# Minibinder variants against a Haloarculaceae thioredoxin domain-containing protein

The binder covers a mostly helical surface of a thioredoxin domain-containing protein from Haloarculaceae, where isoleucines, prolines and a loop phenylalanine lie among charged residues. It meets this surface with two helices and an N-terminal loop. All structures and binding outcomes here are computed, not measured.

Target sequence: MDTKTEHSVQTVETRDELDDVLATADRVLVMVRTTGCTICKSMEPILDIAAKATDATVVVFNPKHDLDAVEAFDVRSVPTFLLFADGDLIHRRADGFVPAEELIEFTESGSESDV

Starting binder, 63 residues: NDHLTKEEFFKSFGEAVNKFIETLEKIASISEDDPEYDELIAEAKAYFMALISYIRLGYKRFN

The predicted pose of the binder on its target:
């Protein structure tokens, strides 16, 4: 019996769906992507690792045609990673590929579990 | 942290290896004039970087 599950990686397609997650979860890692993003595709297994290795809720957000969302988060390239704590955006990075250990560290930024 | 087991880690790592190999096979099967060629090369590079990150994480967590 395989004990793994797809637990914290959620896909949202609208700003309202994203806002719902942000309202209910203490710490949310968001990867903003577009359709056809090759680097985003390679990040998917790393997101799964981050969801299992941290307490964060992990979300993949494709804004599609929602230009207001793109502007609100200053998304200029994909993937863009956003870290929310208690509904507030506290960190962002848009450096392309992010190795698993760096993504975990980014996700835990300001976390008391760092001790 | 305790949610990431050694079994889950290496299963995920193996899936990433398979994706890398599949991407290389696609590159090998098409002409460099194919409009997807450059994107497949970029995808292969990205998966290779993912494999390196799995190696580093595995060493830290399961060594």
């Amino acid at each position: 019996m395989d004990t793994k599950t797809e637990h914290s990686v959620q896909t949202v397609e609208t700003r309202d769906e994203l806002d719902d997650v942000l309202a209910t979860a203490d710490r949310v890692l968001v990867m903003v992507r577009t359709t056809g993003c090759t680097i985003c595709k390679s990040m998917e297994p790393i997101l799964d690792i981050a969801a299992k290795a941290t307490d964060a809720t992990v979300v993949v957000f494709n804004p599609k045609h929602d230009l207001d969302a793109v502007e609100a988060f200053d998304v200029r390239s994909v993937p863009t990673f956003l870290l929310f704590a208690d509904g507030d955006l506290i960190h962002r990075r848009a450096d392309g590929f992010v190795p698993a250990e760096e993504l975990i560290e980014f996700t835990e930024s300001g976390s008391e579990s760092d001790v | 942290n305790d949610h990431l087991t050694k079994e889950e880690f290496f299963k995920s790592f193996g899936e990433a290896v398979n994706k890398f190999i599949e991407t290389l096979e696609k590159i090998a099967s098409i002409s460099e004039d194919d409009p997807e060629y450059d994107e497949l090369i970029a995808e292969a590079k990205a998966y290779f970087m993912a494999l390196i990150s799995y190696i580093r994480l595995g060493y830290k967590r399961f060594n």

Each variant makes substitutions in the template, the best binder so far, and is compared with it. The template changes only where stated.

## Variant 1

Serine goes in place of Tyr47, which rests against target Ser42 from the binder's second helix. This leaves a weaker predicted binder. No reliable bound structure emerges, but serine is probably too small to cover the same surface.

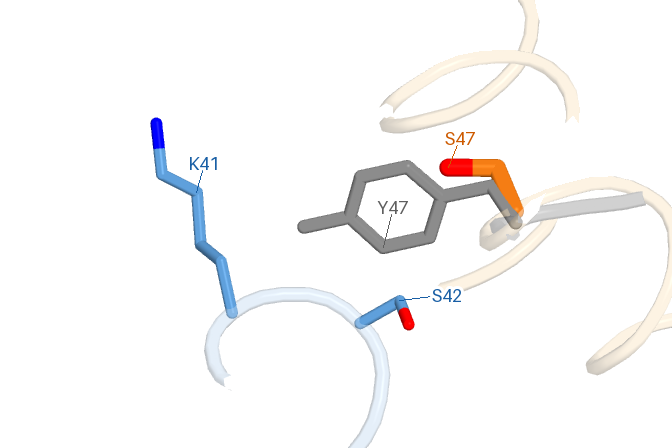
Serine (orange) in place of Tyr47 (gray), overlaid on the template's pose beside target Lys41 and Ser42 (blue). Dashes in these pictures mark polar contacts in a single prediction; the discussion ignores those that don't recur across predictions.

## Variant 2

Alanine goes in place of first-helix Phe9, which grazes target Ile49, and glutamine in place of second-helix Met49, which contacts target Phe97. The pair is predicted to be detrimental to binding. The binder's placement becomes uncertain, and losing either hydrophobic side chain could be responsible.

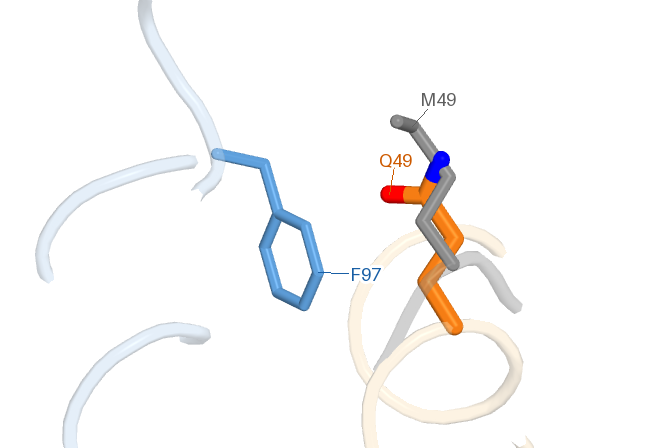
Glutamine in place of Met49, with target Phe97.

## Variant 3

On the second helix, leucine goes in place of both Ser53 and Tyr54. The serine touches target Pro99 and hydrogen-bonds to the Ala100 backbone, while the tyrosine meets target Ile49. When both leucines are introduced, predicted binding holds steady. Leu53 contacts target Phe97 and Pro99, and Leu54 target Ile46 and Ile49, so added packing may offset the lost hydrogen bond.

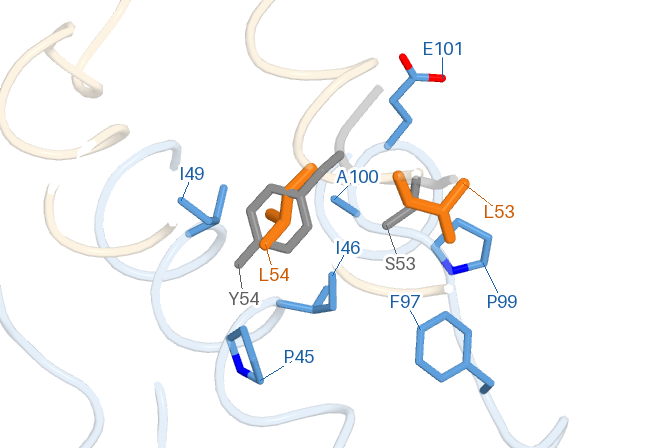
Leucines in place of Ser53 and Tyr54, with target Ile46, Ile49, Phe97 and Pro99.

## Variant 4

Methionine goes in place of Arg61, which brushes target Ala53 and Ile104 from late in the second helix. The result is a weaker predicted binder, with no dependable pose. Arginine's faint contacts do not explain the loss.

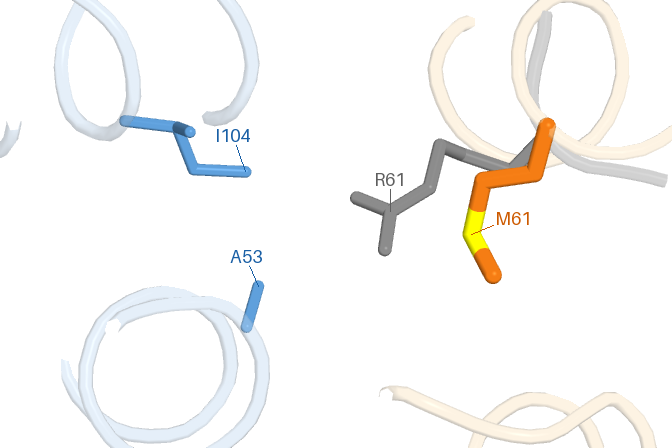
Methionine in place of Arg61, with target Ala53 and Ile104.

## Variant 5

Phenylalanine goes in place of Tyr54, which lies against target Ile49. This is predicted to be highly beneficial, and the variant becomes the template. Phe54 contacts target Pro45 as well as Ile49. On the binder's first helix, Ser12 gains a hydrogen bond to target Lys52, and Ala16 meets target Pro45. Removing the hydroxyl probably lets the ring settle into a nonpolar patch without burying a polar group.

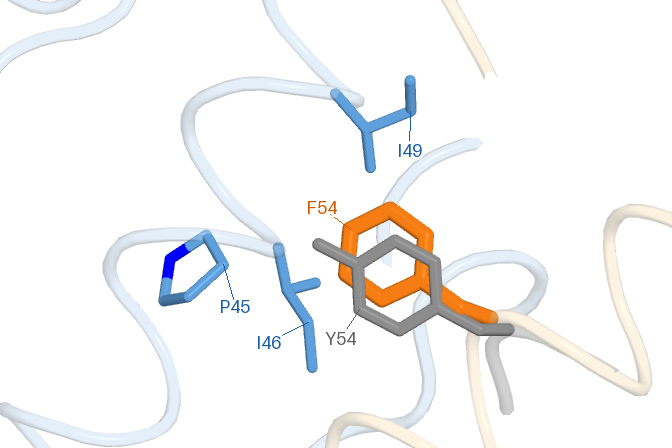
Phenylalanine in place of Tyr54, with target Pro45, Ile46 and Ile49.

## Variant 6

Tyrosine goes in place of loop residue Leu4, which touches target Ile49 and Ala53, and glycine in place of Ala16, which touches target Pro45. With both introduced, predicted binding declines sharply. Tyr4 keeps leucine's partners and adds target Lys52, while Gly16 scarcely reaches the proline. Glycine may loosen the helix, or tyrosine may fit poorly.

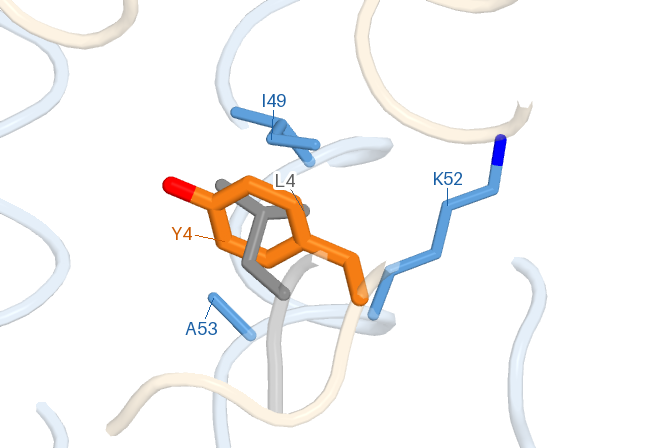
Tyrosine in place of Leu4, with target Ile49, Lys52 and Ala53.

## Variant 7

Tryptophan goes in place of Ser12, which hydrogen-bonds to target Asp48 and Lys52 and touches Ile49. Methionine goes in place of second-helix Ala50, which sits against target Ile46 and Phe97. Together they leave a much weaker predicted binder, with no well-defined placement. Either larger side chain could crowd the interface.

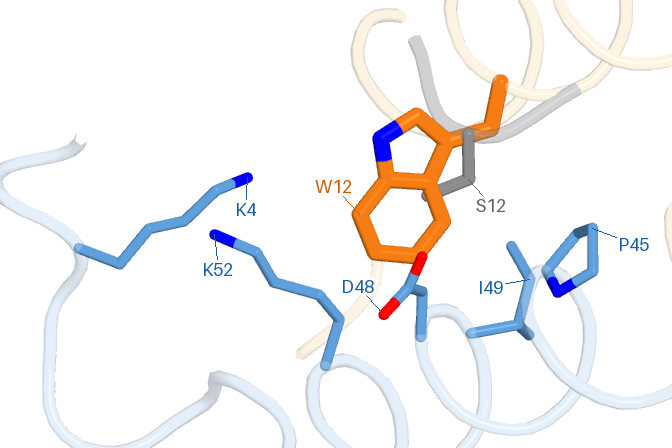
Tryptophan in place of Ser12, with target Asp48, Ile49 and Lys52.

## Variant 8

Aspartate goes in place of first-helix Glu8, which leans on target Lys52, and glutamate in place of Ser12, the partner of target Asp48 and Lys52. The pair is predicted to be neutral for binding. Both new residues form salt bridges with that lysine, but repulsion between Glu12 and target Asp48 may cancel the benefit.

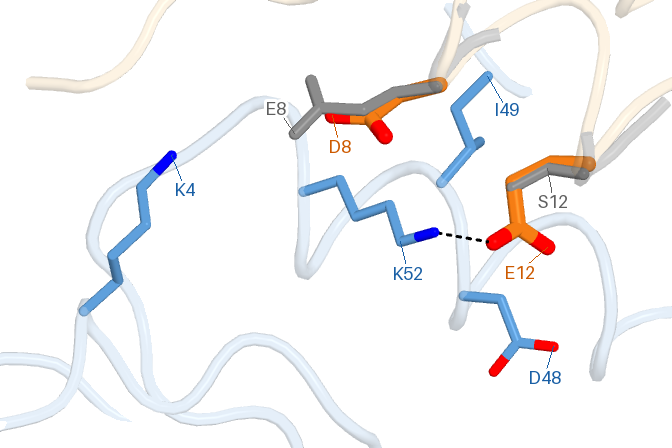
Aspartate in place of Glu8 and glutamate in place of Ser12, with target Asp48 and Lys52.

## Variant 9

Tyrosine goes in place of Phe54, which contacts target Pro45 and Ile49, and glycine in place of second-helix Lys60, which forms salt bridges with target Glu101 and Glu105. When both enter the template, predicted binding falls steeply. The pose is unresolved. Variant 5 implicates the restored hydroxyl, and losing the salt bridges may add to the cost.

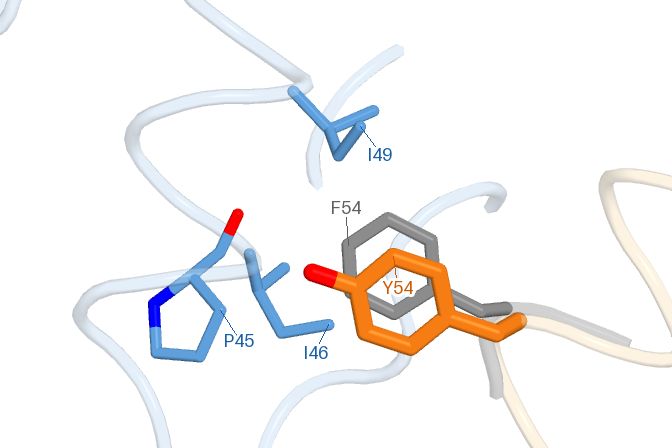
Tyrosine in place of Phe54, with target Pro45, Ile46 and Ile49.

## Variant 10

Tyrosine goes in place of Ser12, which hydrogen-bonds to target Asp48 and Lys52. This alone leaves a far weaker predicted binder. The ring lies across target Asp48, Ile49 and Lys52 without making either bond, and binder Leu57 loses contact with target Ile49. The site appears to suit polar pairing better than aromatic bulk.

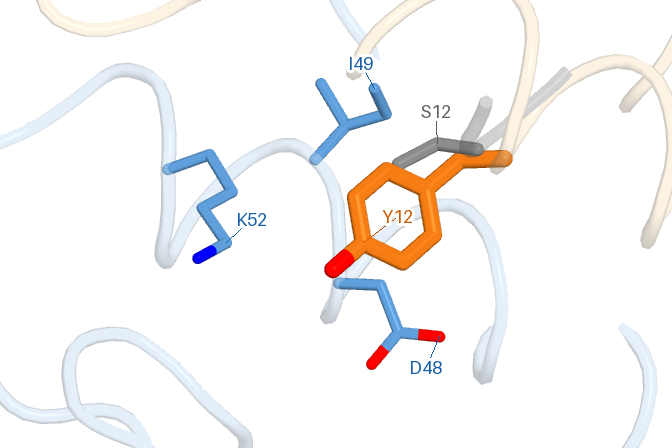
Tyrosine in place of Ser12, with target Asp48, Ile49 and Lys52.

## Variant 11

Aspartate goes in place of Phe9, now resting on target Ile49, and proline in place of second-helix Ala46, which skims target Thr38, Ser42 and Phe97. The combination is expected to be severely detrimental. No trustworthy complex emerges. Aspartate brings charge to a hydrophobic contact and proline tends to break helices, so either could be the cause.

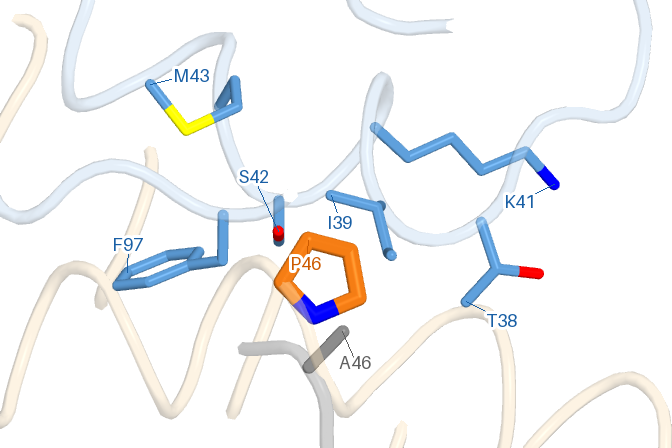
Proline in place of Ala46, overlaid on the template's pose near target Thr38, Ser42 and Phe97.

## Variant 12

Arginine goes in place of loop residue Asp2, which has no lasting target contact, and glutamine in place of second-helix Ala42, which grazes target Thr38. With both introduced, predicted binding improves, and this becomes the template. Arg2 lies against target His7 and Thr54 and hydrogen-bonds to the backbones of Lys52 and Ala53. Gln42 remains peripheral. Anchoring the loop is a plausible explanation, though neither substitution is tested alone.

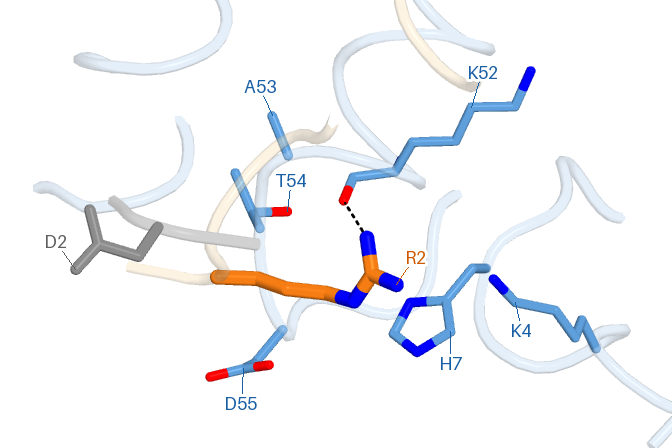
Arginine in place of Asp2, with the earlier binder overlaid on the new pose near target His7, Lys52, Ala53 and Thr54.

## Variant 13

Aspartate goes in place of first-helix Lys11, which brushes target Lys52, and methionine in place of Ala46, which skims target Thr38, Ser42 and Phe97. They leave a stronger predicted binder, which becomes the template. Met46 nestles against target Thr38, Ile39 and Phe97. Asp11 makes little contact but may ease repulsion from target Lys52. Their contributions cannot be separated here.

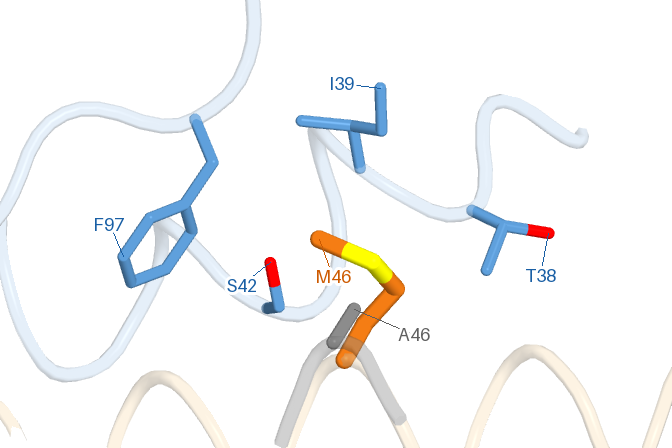
Methionine in place of Ala46, with target Thr38, Ile39 and Phe97.

## Variant 14

Glutamate goes in place of Gln42, which grazes target Thr38, and glycine in place of Met46, which contacts target Thr38, Ile39 and Phe97. The pair is expected to be neutral. Glu42 stays peripheral and Gly46 makes only faint contacts, suggesting that methionine's packing is dispensable.

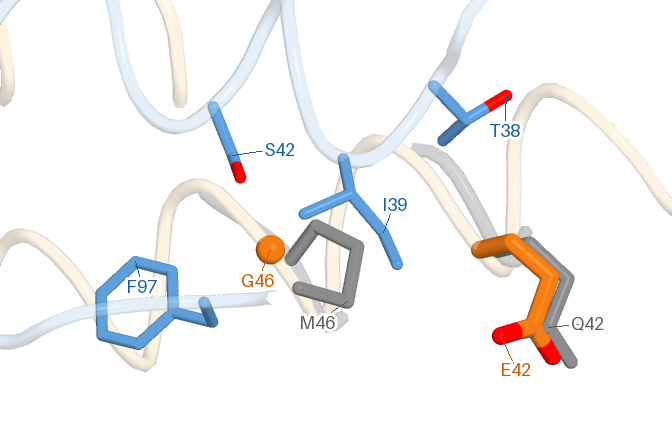
Glutamate in place of Gln42 and glycine in place of Met46, with target Thr38, Ile39 and Phe97.

## Variant 15

Glutamine goes in place of terminal Asn1, which lightly touches target Asp55 and Glu108, and lysine in place of first-helix Glu15, which sits near the like charge of target Asp48. When both are introduced, predicted binding improves, and the template takes both. The Gln1 backbone hydrogen-bonds to target Asp55, and Lys15 forms a salt bridge with target Asp48, although it also nears Lys52. Either new interaction could contribute.

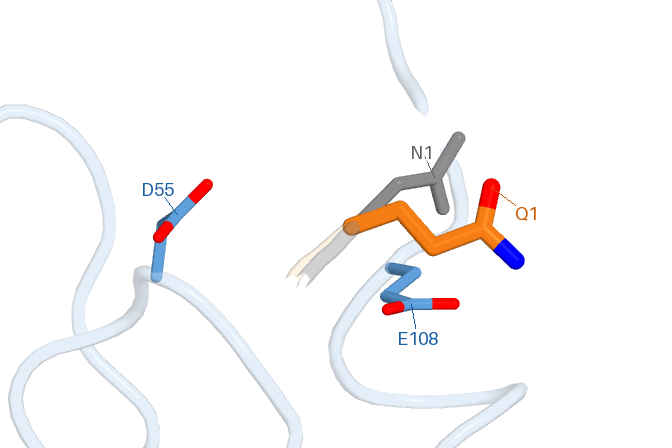
Glutamine in place of Asn1, with target Asp55 and Glu108.

## Variant 16

Glutamate goes in place of Asp11, now salt-bridged to target Lys52 and close to Asp48, and glycine in place of Met46, which contacts target Ile39 and Phe97. They leave an about equally good predicted binder. Glu11 keeps the bridge without the like-charge encounter, and binder Glu39 pairs with target Lys41. Methionine's packing again seems optional.

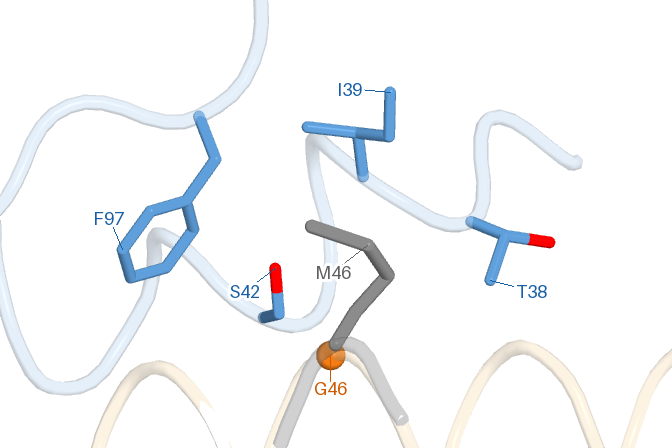
Glycine in place of Met46, with target Ile39 and Phe97.

## Variant 17

Isoleucine goes in place of Ala50, which sits against target Ile46 and Phe97. This is predicted to be detrimental. Ile50 keeps both partners and adds target Ser42, but binder Lys15 and Tyr47 lose packing against target Asp48 and Lys41, respectively. The branched side chain may wedge the surfaces apart.

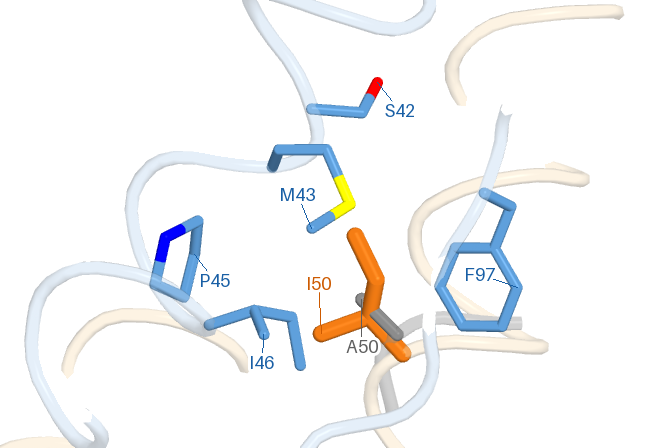
Isoleucine in place of Ala50, with target Ser42, Ile46 and Phe97.

## Variant 18

Glutamate goes in place of both first-helix Ile21 and second-helix Arg56, neither of which consistently touches the target. With both introduced, predicted binding holds steady, probably because the glutamates also stay clear of the interface.

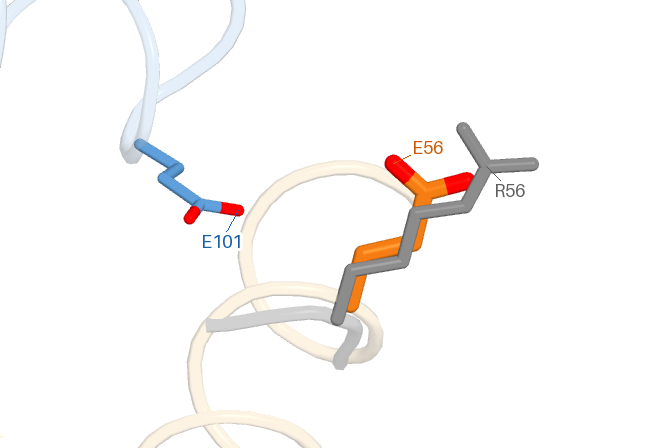
Glutamate in place of Arg56, with target Glu101.

## What the predictions favor

Variant 15 is the best overall, with far better predicted binding than the start. It carries Gln1, Arg2, Asp11, Lys15, Gln42, Met46 and Phe54.

Final binder: QRHLTKEEFFDSFGKAVNKFIETLEKIASISEDDPEYDELIQEAKMYFMALISFIRLGYKRFN

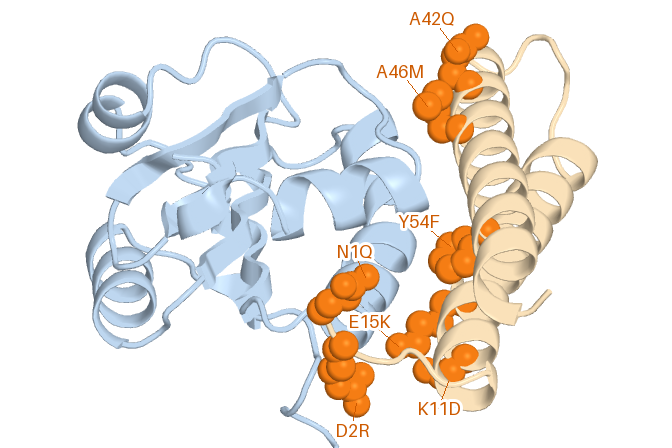
The final complex, with the target pale blue, the binder pale orange and substituted side chains as orange spheres.

The predictions favor a nonpolar center over target Pro45, Ile46, Ile49 and Phe97. On the binder, this means phenylalanine at 54 and a small alanine at 50, flanked by Tyr47, Leu4, Met49 and Leu57. At the rim, they favor a hydrogen-bonding serine at 12 and keeping Arg61. Paired substitutions also support complementary charges at 11 and 15, facing target Lys52 and Asp48, and an arginine anchoring the loop at 2.

Binder positions 21, 42 and 56 appear tolerant, and 46 accepts methionine or glycine. The predictions disfavor tyrosine at 54, aromatic bulk at 12, larger residues at 50 and serine at 47. Less directly, they argue against removing Phe9 or putting proline in the second helix.